The target is the SUF system NifU family Fe-S cluster assembly protein from the Terrabacteria group.

Target sequence: MSMDYREYILDHYRDPRNYGELENPTIHAEDSNPLCGDQLSMDLLVEGDRVKEVRFKGRGCAISQASASMLTEMIEGKTVQEVVKLGKDDVLEALGISISPARTKCAFLGLRVLHRSLVMAGLERQPAGDDEDER

Starting antibody Fv, with heavy (HC) and light (LC) chains each numbered sequentially: VH: QITLKESGPTLVKPTQTLTLTCSFSGFSDSIDSVSVGWIRQPPGKALEWLALIRRYGPDAHTTSLKTRLTISKDTSKNQVVLTMTNMDPVDTATYYCARALFNGITGSVNMDIWGQGTTVTVSS VL: ELVLTQPPSVSAAPGQKVTISCSGSSSDAGEFYISWYQQLPGTAPKLLIYDNNKRPSGIPDRFSGSKSGTSATLGITGLQTGDEADYYCGTFLQIEPQYVFGGGTELTVL

Co-folded model of the target and the binder:
């Protein structure tokens, strides 16, 4: 069944996947944008070289929350090596529609939190970040 | 370099279910990292898009055939599978699979690598 | 529903230039990115142009694309007999996801 892509985004916003917290996460990271009110935290459970479980919590616009929800599905069960390669193009592909420059910070908040968590854990050298595409 | 190949029966009877597979070669990554479209072409007629299975997001199917089409990935075999139910002689066509590339900036999808096609005849 | 309309056929002499048009049925087509595919006789289609005007690696620059409003154009210069083929425009509709092909244009090099 073809799904309206706005409805797909709203579904992830209203019924986010992997929502919540982990009791004993390997990694916890969070970030916020106080100017727009977006907030996001992410818990990862890393066992060996794999992200076994992920949870996120947050509040903010539909794009920031839906993209975070989609991102958790993209990383669950993947190797750390696969996860560190995820970038802005992957998030935009998951959203499935073009994003105006004004909304790119919303779209990439989850990705920024993810890479921050990996850097803090020593699993990634440099953040793949929205800082390079912040216009 | 990536090559795609369609396989399946060349002759089916009306009402039967057609199952076609798209196999990748020359590609070291999992099929989970690729998006694949199916397209058909009846003899002497135009290309008709059928379905798309994406790396990310929901599948898409041409509206007129949506209830007859299923598209899926078999990760263990590195294959994409198209199933089309209740075949009819008007479904006689060459069926292609193609890699679909998504442009994250424009939101466009382009079929950049195509299989050679497989001709399916639906006849009693 | 979007329809992409192409002329059924065009022809030109070797060495000449030809253009093939692709017109969208609604104002929505003005916001879409057009691809062009070449299908040589008896072969699978090949991507020639994507995102209105970009060429994949290996496509010579005598193939060009442009788009203005709801209309797109494939240009072919220095026509060769090997260019005799069917040419299809195509586009992806994002919101209610569908891929749409034009009806195709048969190019004859006389």

All structures and binding effects described here come from computation, not measurement.

## Round 1: HC R55F

Under HC R55F, predicted affinity for the target drops sharply. In CDR-H2, Arg55 forms salt bridges with the target's helical residues Asp90 and Glu93. Phenylalanine cannot pair with these acids, which may explain why no reliable complex emerges.

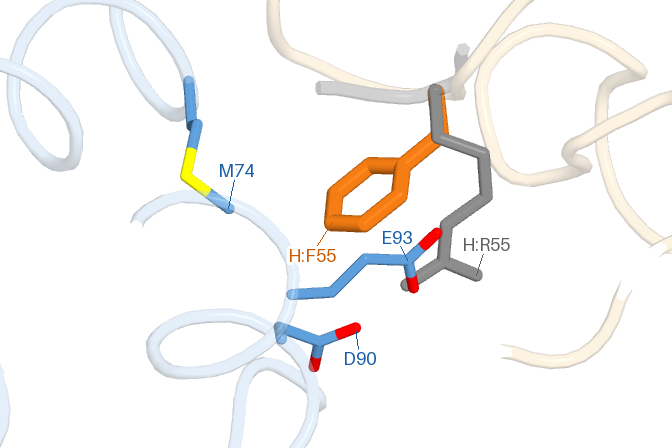
HC R55F near target Met74, Asp90 and Glu93, with the old side chain gray, the new one orange and target residues blue. Throughout, dashed lines are the polar contacts of just the one model drawn; the description keeps to bonds found in a majority of the models.

## Round 2: HC R55K/LC I95M

The HC R55K/LC I95M variant's modelled engagement with the target remains about steady. HC Lys55 keeps the salt bridge to target Asp90 but only packs against Glu93, which gains a hydrogen bond from HC Ser35. LC Met95 lies against target Arg6 and Ile97, without isoleucine's backbone hydrogen bond to Tyr5. The retained charge probably helps, but neither substitution is kept.

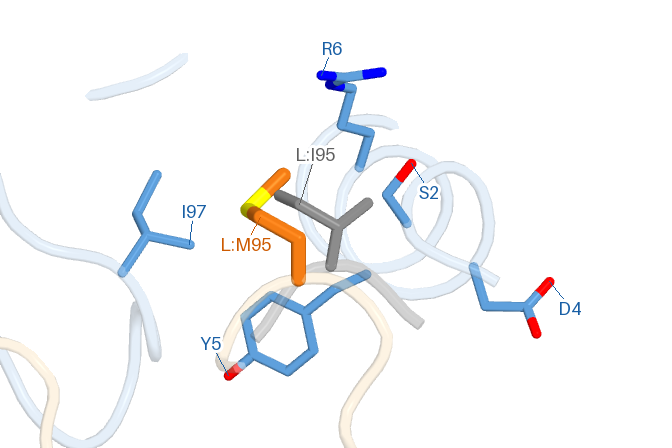
LC I95M near target Tyr5, Arg6 and Ile97.

## Round 3: HC G57D

HC G57D, compared with the parent sequence, is predicted to reduce affinity greatly. This CDR-H2 glycine only grazes target Tyr5 and Tyr8, and the variant cannot be placed reliably. A charged side chain may fit poorly beside these rings or distort the loop.

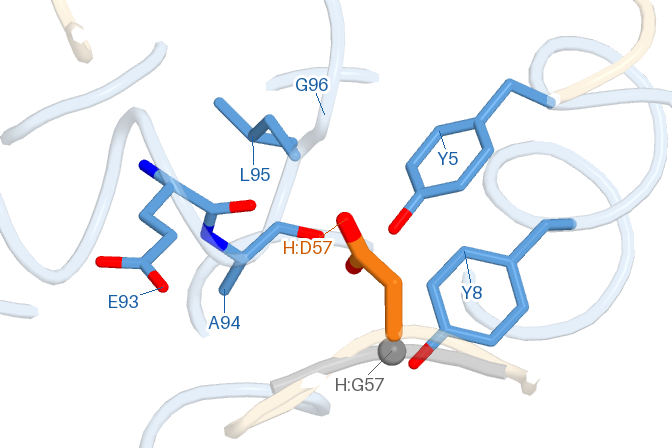
HC G57D overlaid on the parent pose, near target Tyr5, Tyr8 and Glu93.

## Round 4: HC G104M

Under HC G104M, computed affinity falls steeply. Gly104 in CDR-H3 makes marginal contact with target Leu92, and methionine leaves the binding mode uncertain. The loop may need glycine's small size or backbone freedom.

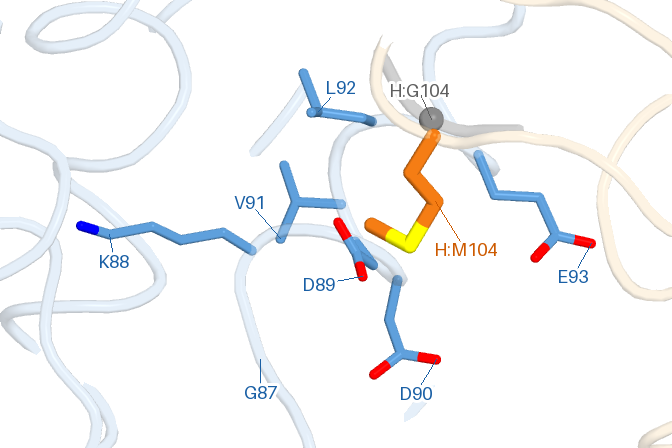
HC G104M overlaid on the parent pose, near target Asp89, Leu92 and Glu93.

## Round 5: HC S35T

The HC S35T variant's engagement is expected to stay roughly level. In CDR-H1, threonine turns serine's faint contact with target Glu93 into a hydrogen bond. The bond brings no evident benefit, and the parent sequence stands.

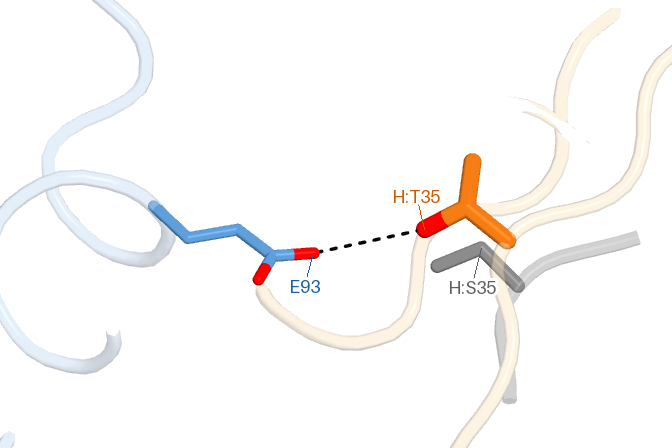
HC S35T beside target Glu93.

## Round 6: LC F92Y

LC F92Y is predicted to enhance affinity over the parent sequence and is carried forward. Neither residue at this CDR-L3 position holds a stable contact with the target. Elsewhere, HC Ser35 gains a hydrogen bond to target Glu93, while HC Arg54 loses one to target Tyr5. These contacts do not explain the improvement.

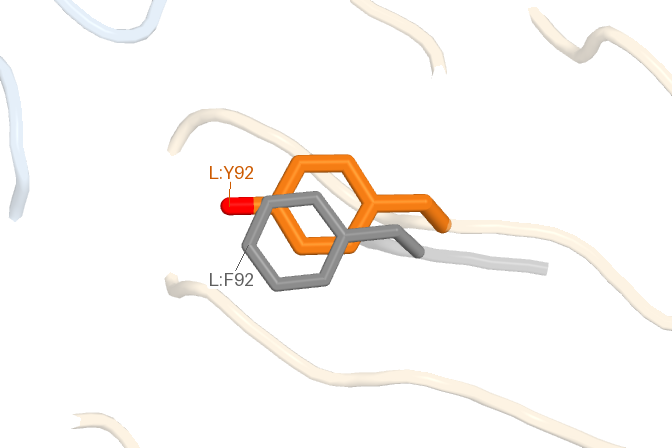
LC F92Y, with no target residue close enough to draw.

## Round 7: HC G107V/LC Q94F

Under HC G107V/LC Q94F, predicted affinity goes up, and both substitutions join the parent sequence. HC Val107 in CDR-H3 packs against target Ile97 and Ser98, where glycine only brushes Ser98. LC Phe94 keeps glutamine's contact with target Ile97 but gives up its hydrogen bond to the Ser98 backbone. The bond from HC Ser35 to target Glu93 also disappears. Better nonpolar coverage of this target loop plausibly outweighs these losses, though neither substitution can be credited alone.

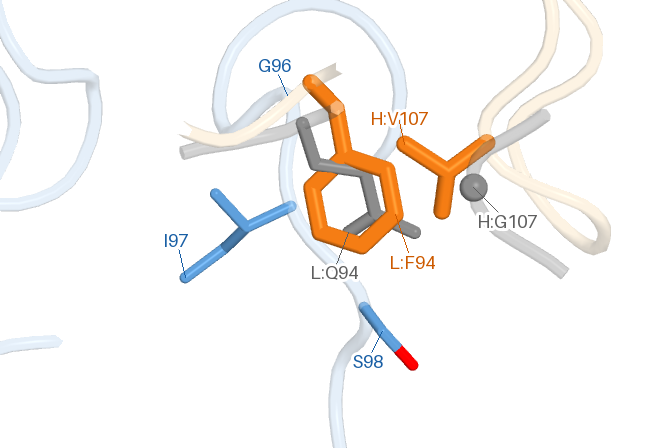
HC G107V/LC Q94F near target Gly96, Ile97 and Ser98.

## Round 8: HC Y56F/LC P97K

The HC Y56F/LC P97K variant's modelled engagement fades markedly, and its placement is unresolved. HC Tyr56 rests against target Met74, Asp90, Glu93 and Ala94 and hydrogen-bonds to Asp90. LC Pro97 lightly touches target Ser2, Met3 and Tyr5. Losing the tyrosine hydroxyl, replacing a rigid proline with a charged residue, or both could be responsible.

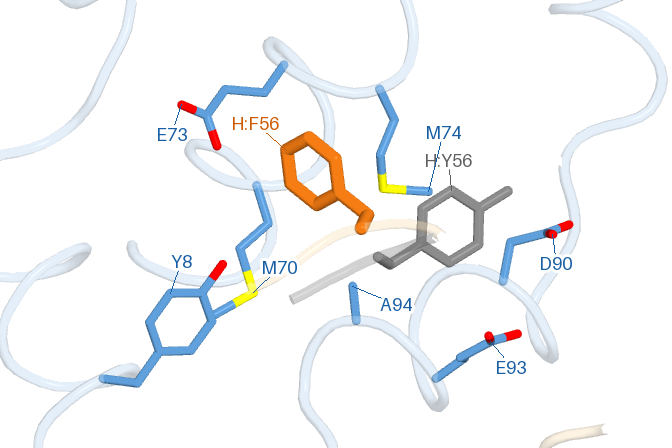
HC Y56F overlaid on the parent pose, near target Met74, Asp90, Glu93 and Ala94.

## Round 9: HC F102I/V107F

HC F102I/V107F, relative to the parent sequence, is predicted to weaken binding severely. Both positions keep their target partners: Glu93 for Ile102, and Ile97 and Ser98 for Phe107. However, HC Tyr56 loses its hydrogen bond to target Asp90, HC Arg55 its packing against Glu93, and LC Phe94 its packing against Ile97, although HC Arg54 regains its bond to target Tyr5. The reshaped CDR-H3 may displace its neighbours.

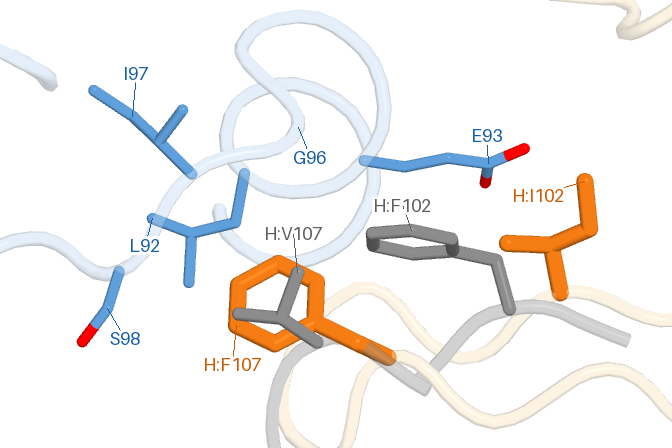
HC F102I/V107F near target Glu93, Ile97 and Ser98.

## Round 10: HC P58F

Under HC P58F, computed affinity goes down. Proline sits against target Tyr5 and Tyr8; phenylalanine also reaches Met3 and Asp4 and adds a backbone hydrogen bond to Tyr5. HC Arg54 and LC Glu96 gain contacts too, so the contacts do not account for the decline. Proline's restraint of CDR-H2 may matter more.

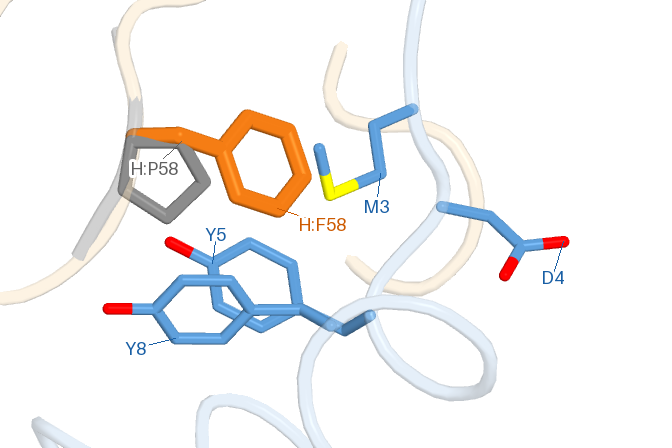
HC P58F near target Met3, Asp4, Tyr5 and Tyr8.

## Round 11: HC V107S/LC I95H

The HC V107S/LC I95H variant's engagement is expected to fade substantially. HC Ser107 exchanges valine's packing for a hydrogen bond to the target's Ser98 backbone. LC His95 merely skims target Asp4 and Tyr5, losing isoleucine's backbone bond to Tyr5 and contact with Arg6. HC Tyr56 also loses its bond to target Asp90. Gains elsewhere at target Tyr5 apparently cannot compensate.

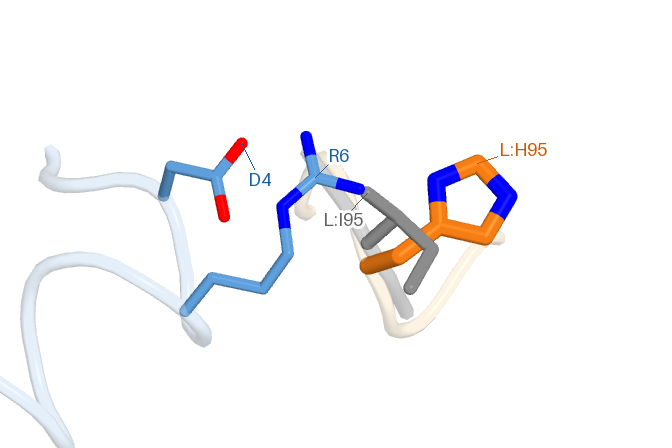
LC I95H near target Asp4 and Arg6.

## Round 12: LC D28K/Q98L

LC D28K/Q98L, compared with the parent sequence, is predicted to enhance affinity, and both substitutions are retained. Position 28 in CDR-L1 has no persistent target contact before or after. Leu98 drops glutamine's hydrogen bond to target Ser2, while neighbouring LC Pro97 settles against target Tyr5. Altered loop shape or a more positive charge toward an acidic target could contribute, but the two substitutions are not tested separately.

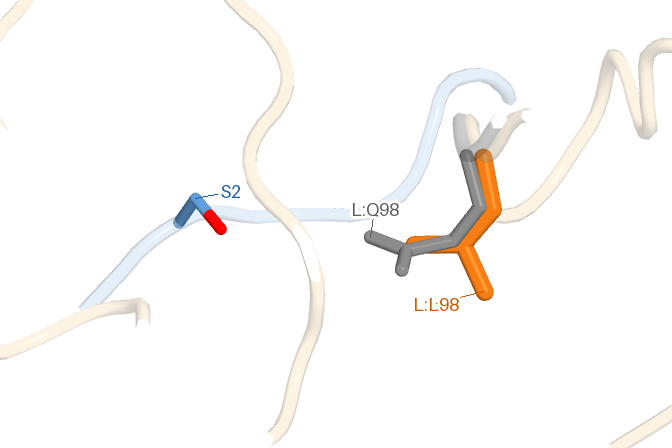
LC Q98L near target Ser2.

## Round 13: HC R54N

Under HC R54N, predicted affinity declines. Asparagine hydrogen-bonds to target Tyr5 in place of arginine's packing. HC Pro58 gains contact with target Met3, but HC Tyr56 loses its bond to target Asp90 and LC Phe94 its packing against target Ile97. Arginine's long side chain may help seat the wider interface.

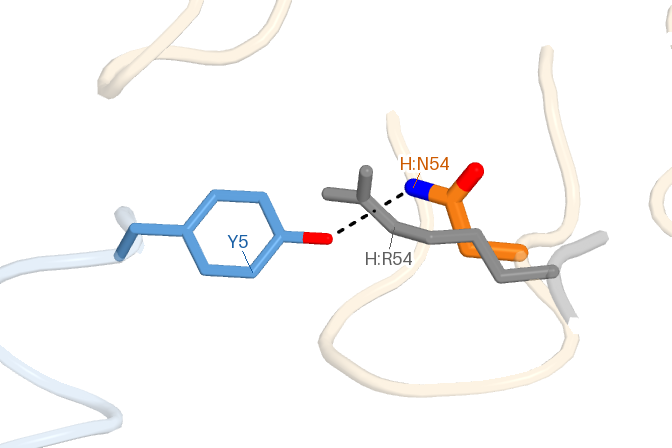
HC R54N beside target Tyr5.

## Round 14: HC G104L/LC F94L

The HC G104L/LC F94L variant's computed engagement weakens greatly, with no dependable bound arrangement. The substitutions replace the glycine near target Leu92 and the ring against target Ile97. Given round 4, bulk at HC 104 is a plausible cause, although LC F94L may contribute.

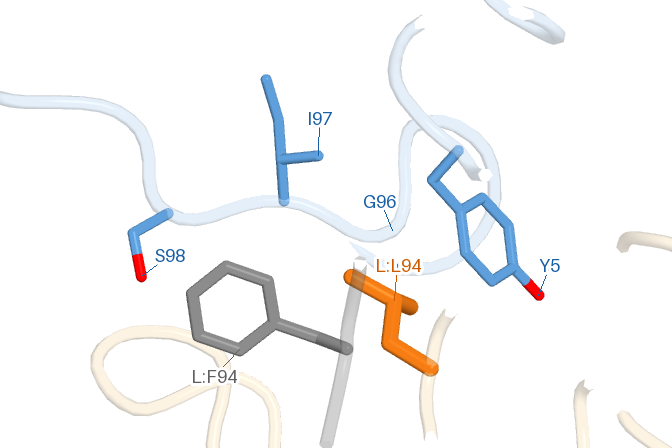
LC F94L near target Tyr5, Gly96, Ile97 and Ser98.

## Round 15: HC R55K/V107D

HC R55K/V107D is predicted to bind far more weakly than the parent sequence, and no convincing complex is obtained. Lysine is tolerated opposite target Asp90 and Glu93 in round 2, albeit in another background. Suspicion therefore falls on HC Asp107, which puts a charge where valine covers target Ile97 and Ser98.

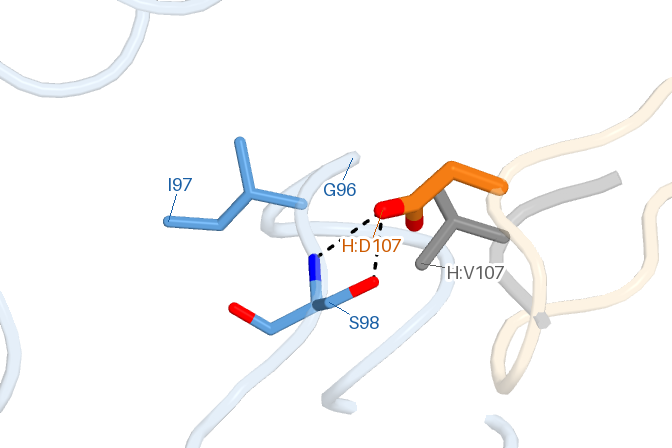
HC V107D near target Gly96, Ile97 and Ser98.

## Round 16: HC R55Y

Under HC R55Y, modelled affinity goes down. Tyrosine contacts target Met74, Asp90 and Glu93 and hydrogen-bonds to Asp90, but the salt bridges are gone. Adjacent HC Tyr56 shifts from target Asp90 and Glu93 toward Met70 and Glu73. A neutral hydrogen bond appears an incomplete replacement for charge pairing.

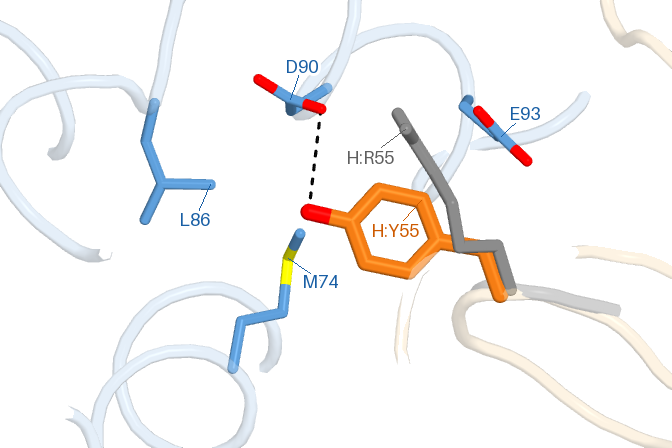
HC R55Y near target Met74, Leu86, Asp90 and Glu93.

## Round 17: HC R55I

The HC R55I variant's engagement is expected to fade. Isoleucine still packs against target Glu93 but forms no salt bridge, and a regained hydrogen bond from HC Arg54 to target Tyr5 does not make up the difference. This again suggests a preference for positive charge.

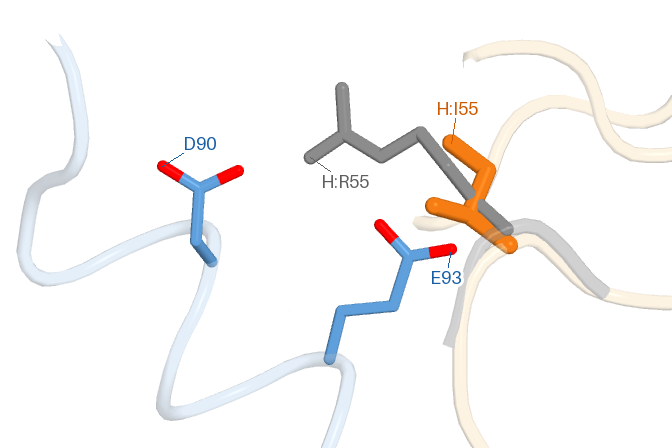
HC R55I near target Asp90 and Glu93.

## What the predictions favor

The best design, from round 12, carries HC G107V and LC D28K/F92Y/Q94F/Q98L. It is predicted to bind far better than the starting design, with a confidently modelled interface.

Final sequence: VH: QITLKESGPTLVKPTQTLTLTCSFSGFSDSIDSVSVGWIRQPPGKALEWLALIRRYGPDAHTTSLKTRLTISKDTSKNQVVLTMTNMDPVDTATYYCARALFNGITVSVNMDIWGQGTTVTVSS VL: ELVLTQPPSVSAAPGQKVTISCSGSSSKAGEFYISWYQQLPGTAPKLLIYDNNKRPSGIPDRFSGSKSGTSATLGITGLQTGDEADYYCGTYLFIEPLYVFGGGTELTVL

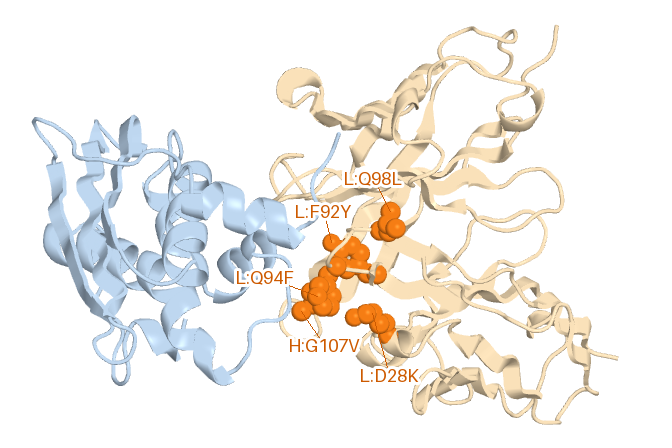
The final complex, with the target pale blue, the binder pale orange and side chains that differ from the start as orange spheres.

Opposite the target's acidic helix at Asp90 and Glu93, the predictions favor a positive side chain at HC 55, supported by HC Tyr56, which both packs and hydrogen-bonds, and HC Phe102. Around target Tyr5, they favor packing by HC Arg54, HC Pro58 and LC Pro97, with a backbone hydrogen bond from LC Ile95. At the target's Ile97 loop, they favor the nonpolar pair HC Val107 and LC Phe94. LC Tyr92 and the LC Lys28/Leu98 pair appear to help indirectly.

The predictions disfavor neutral residues at HC 55, asparagine at HC 54, phenylalanine at HC 58, and replacement of HC Gly57 or Gly104. Polar, acidic or aromatic residues at HC 107 also fare poorly, though each is tested only alongside another substitution. Added contacts alone do not reliably raise predicted affinity.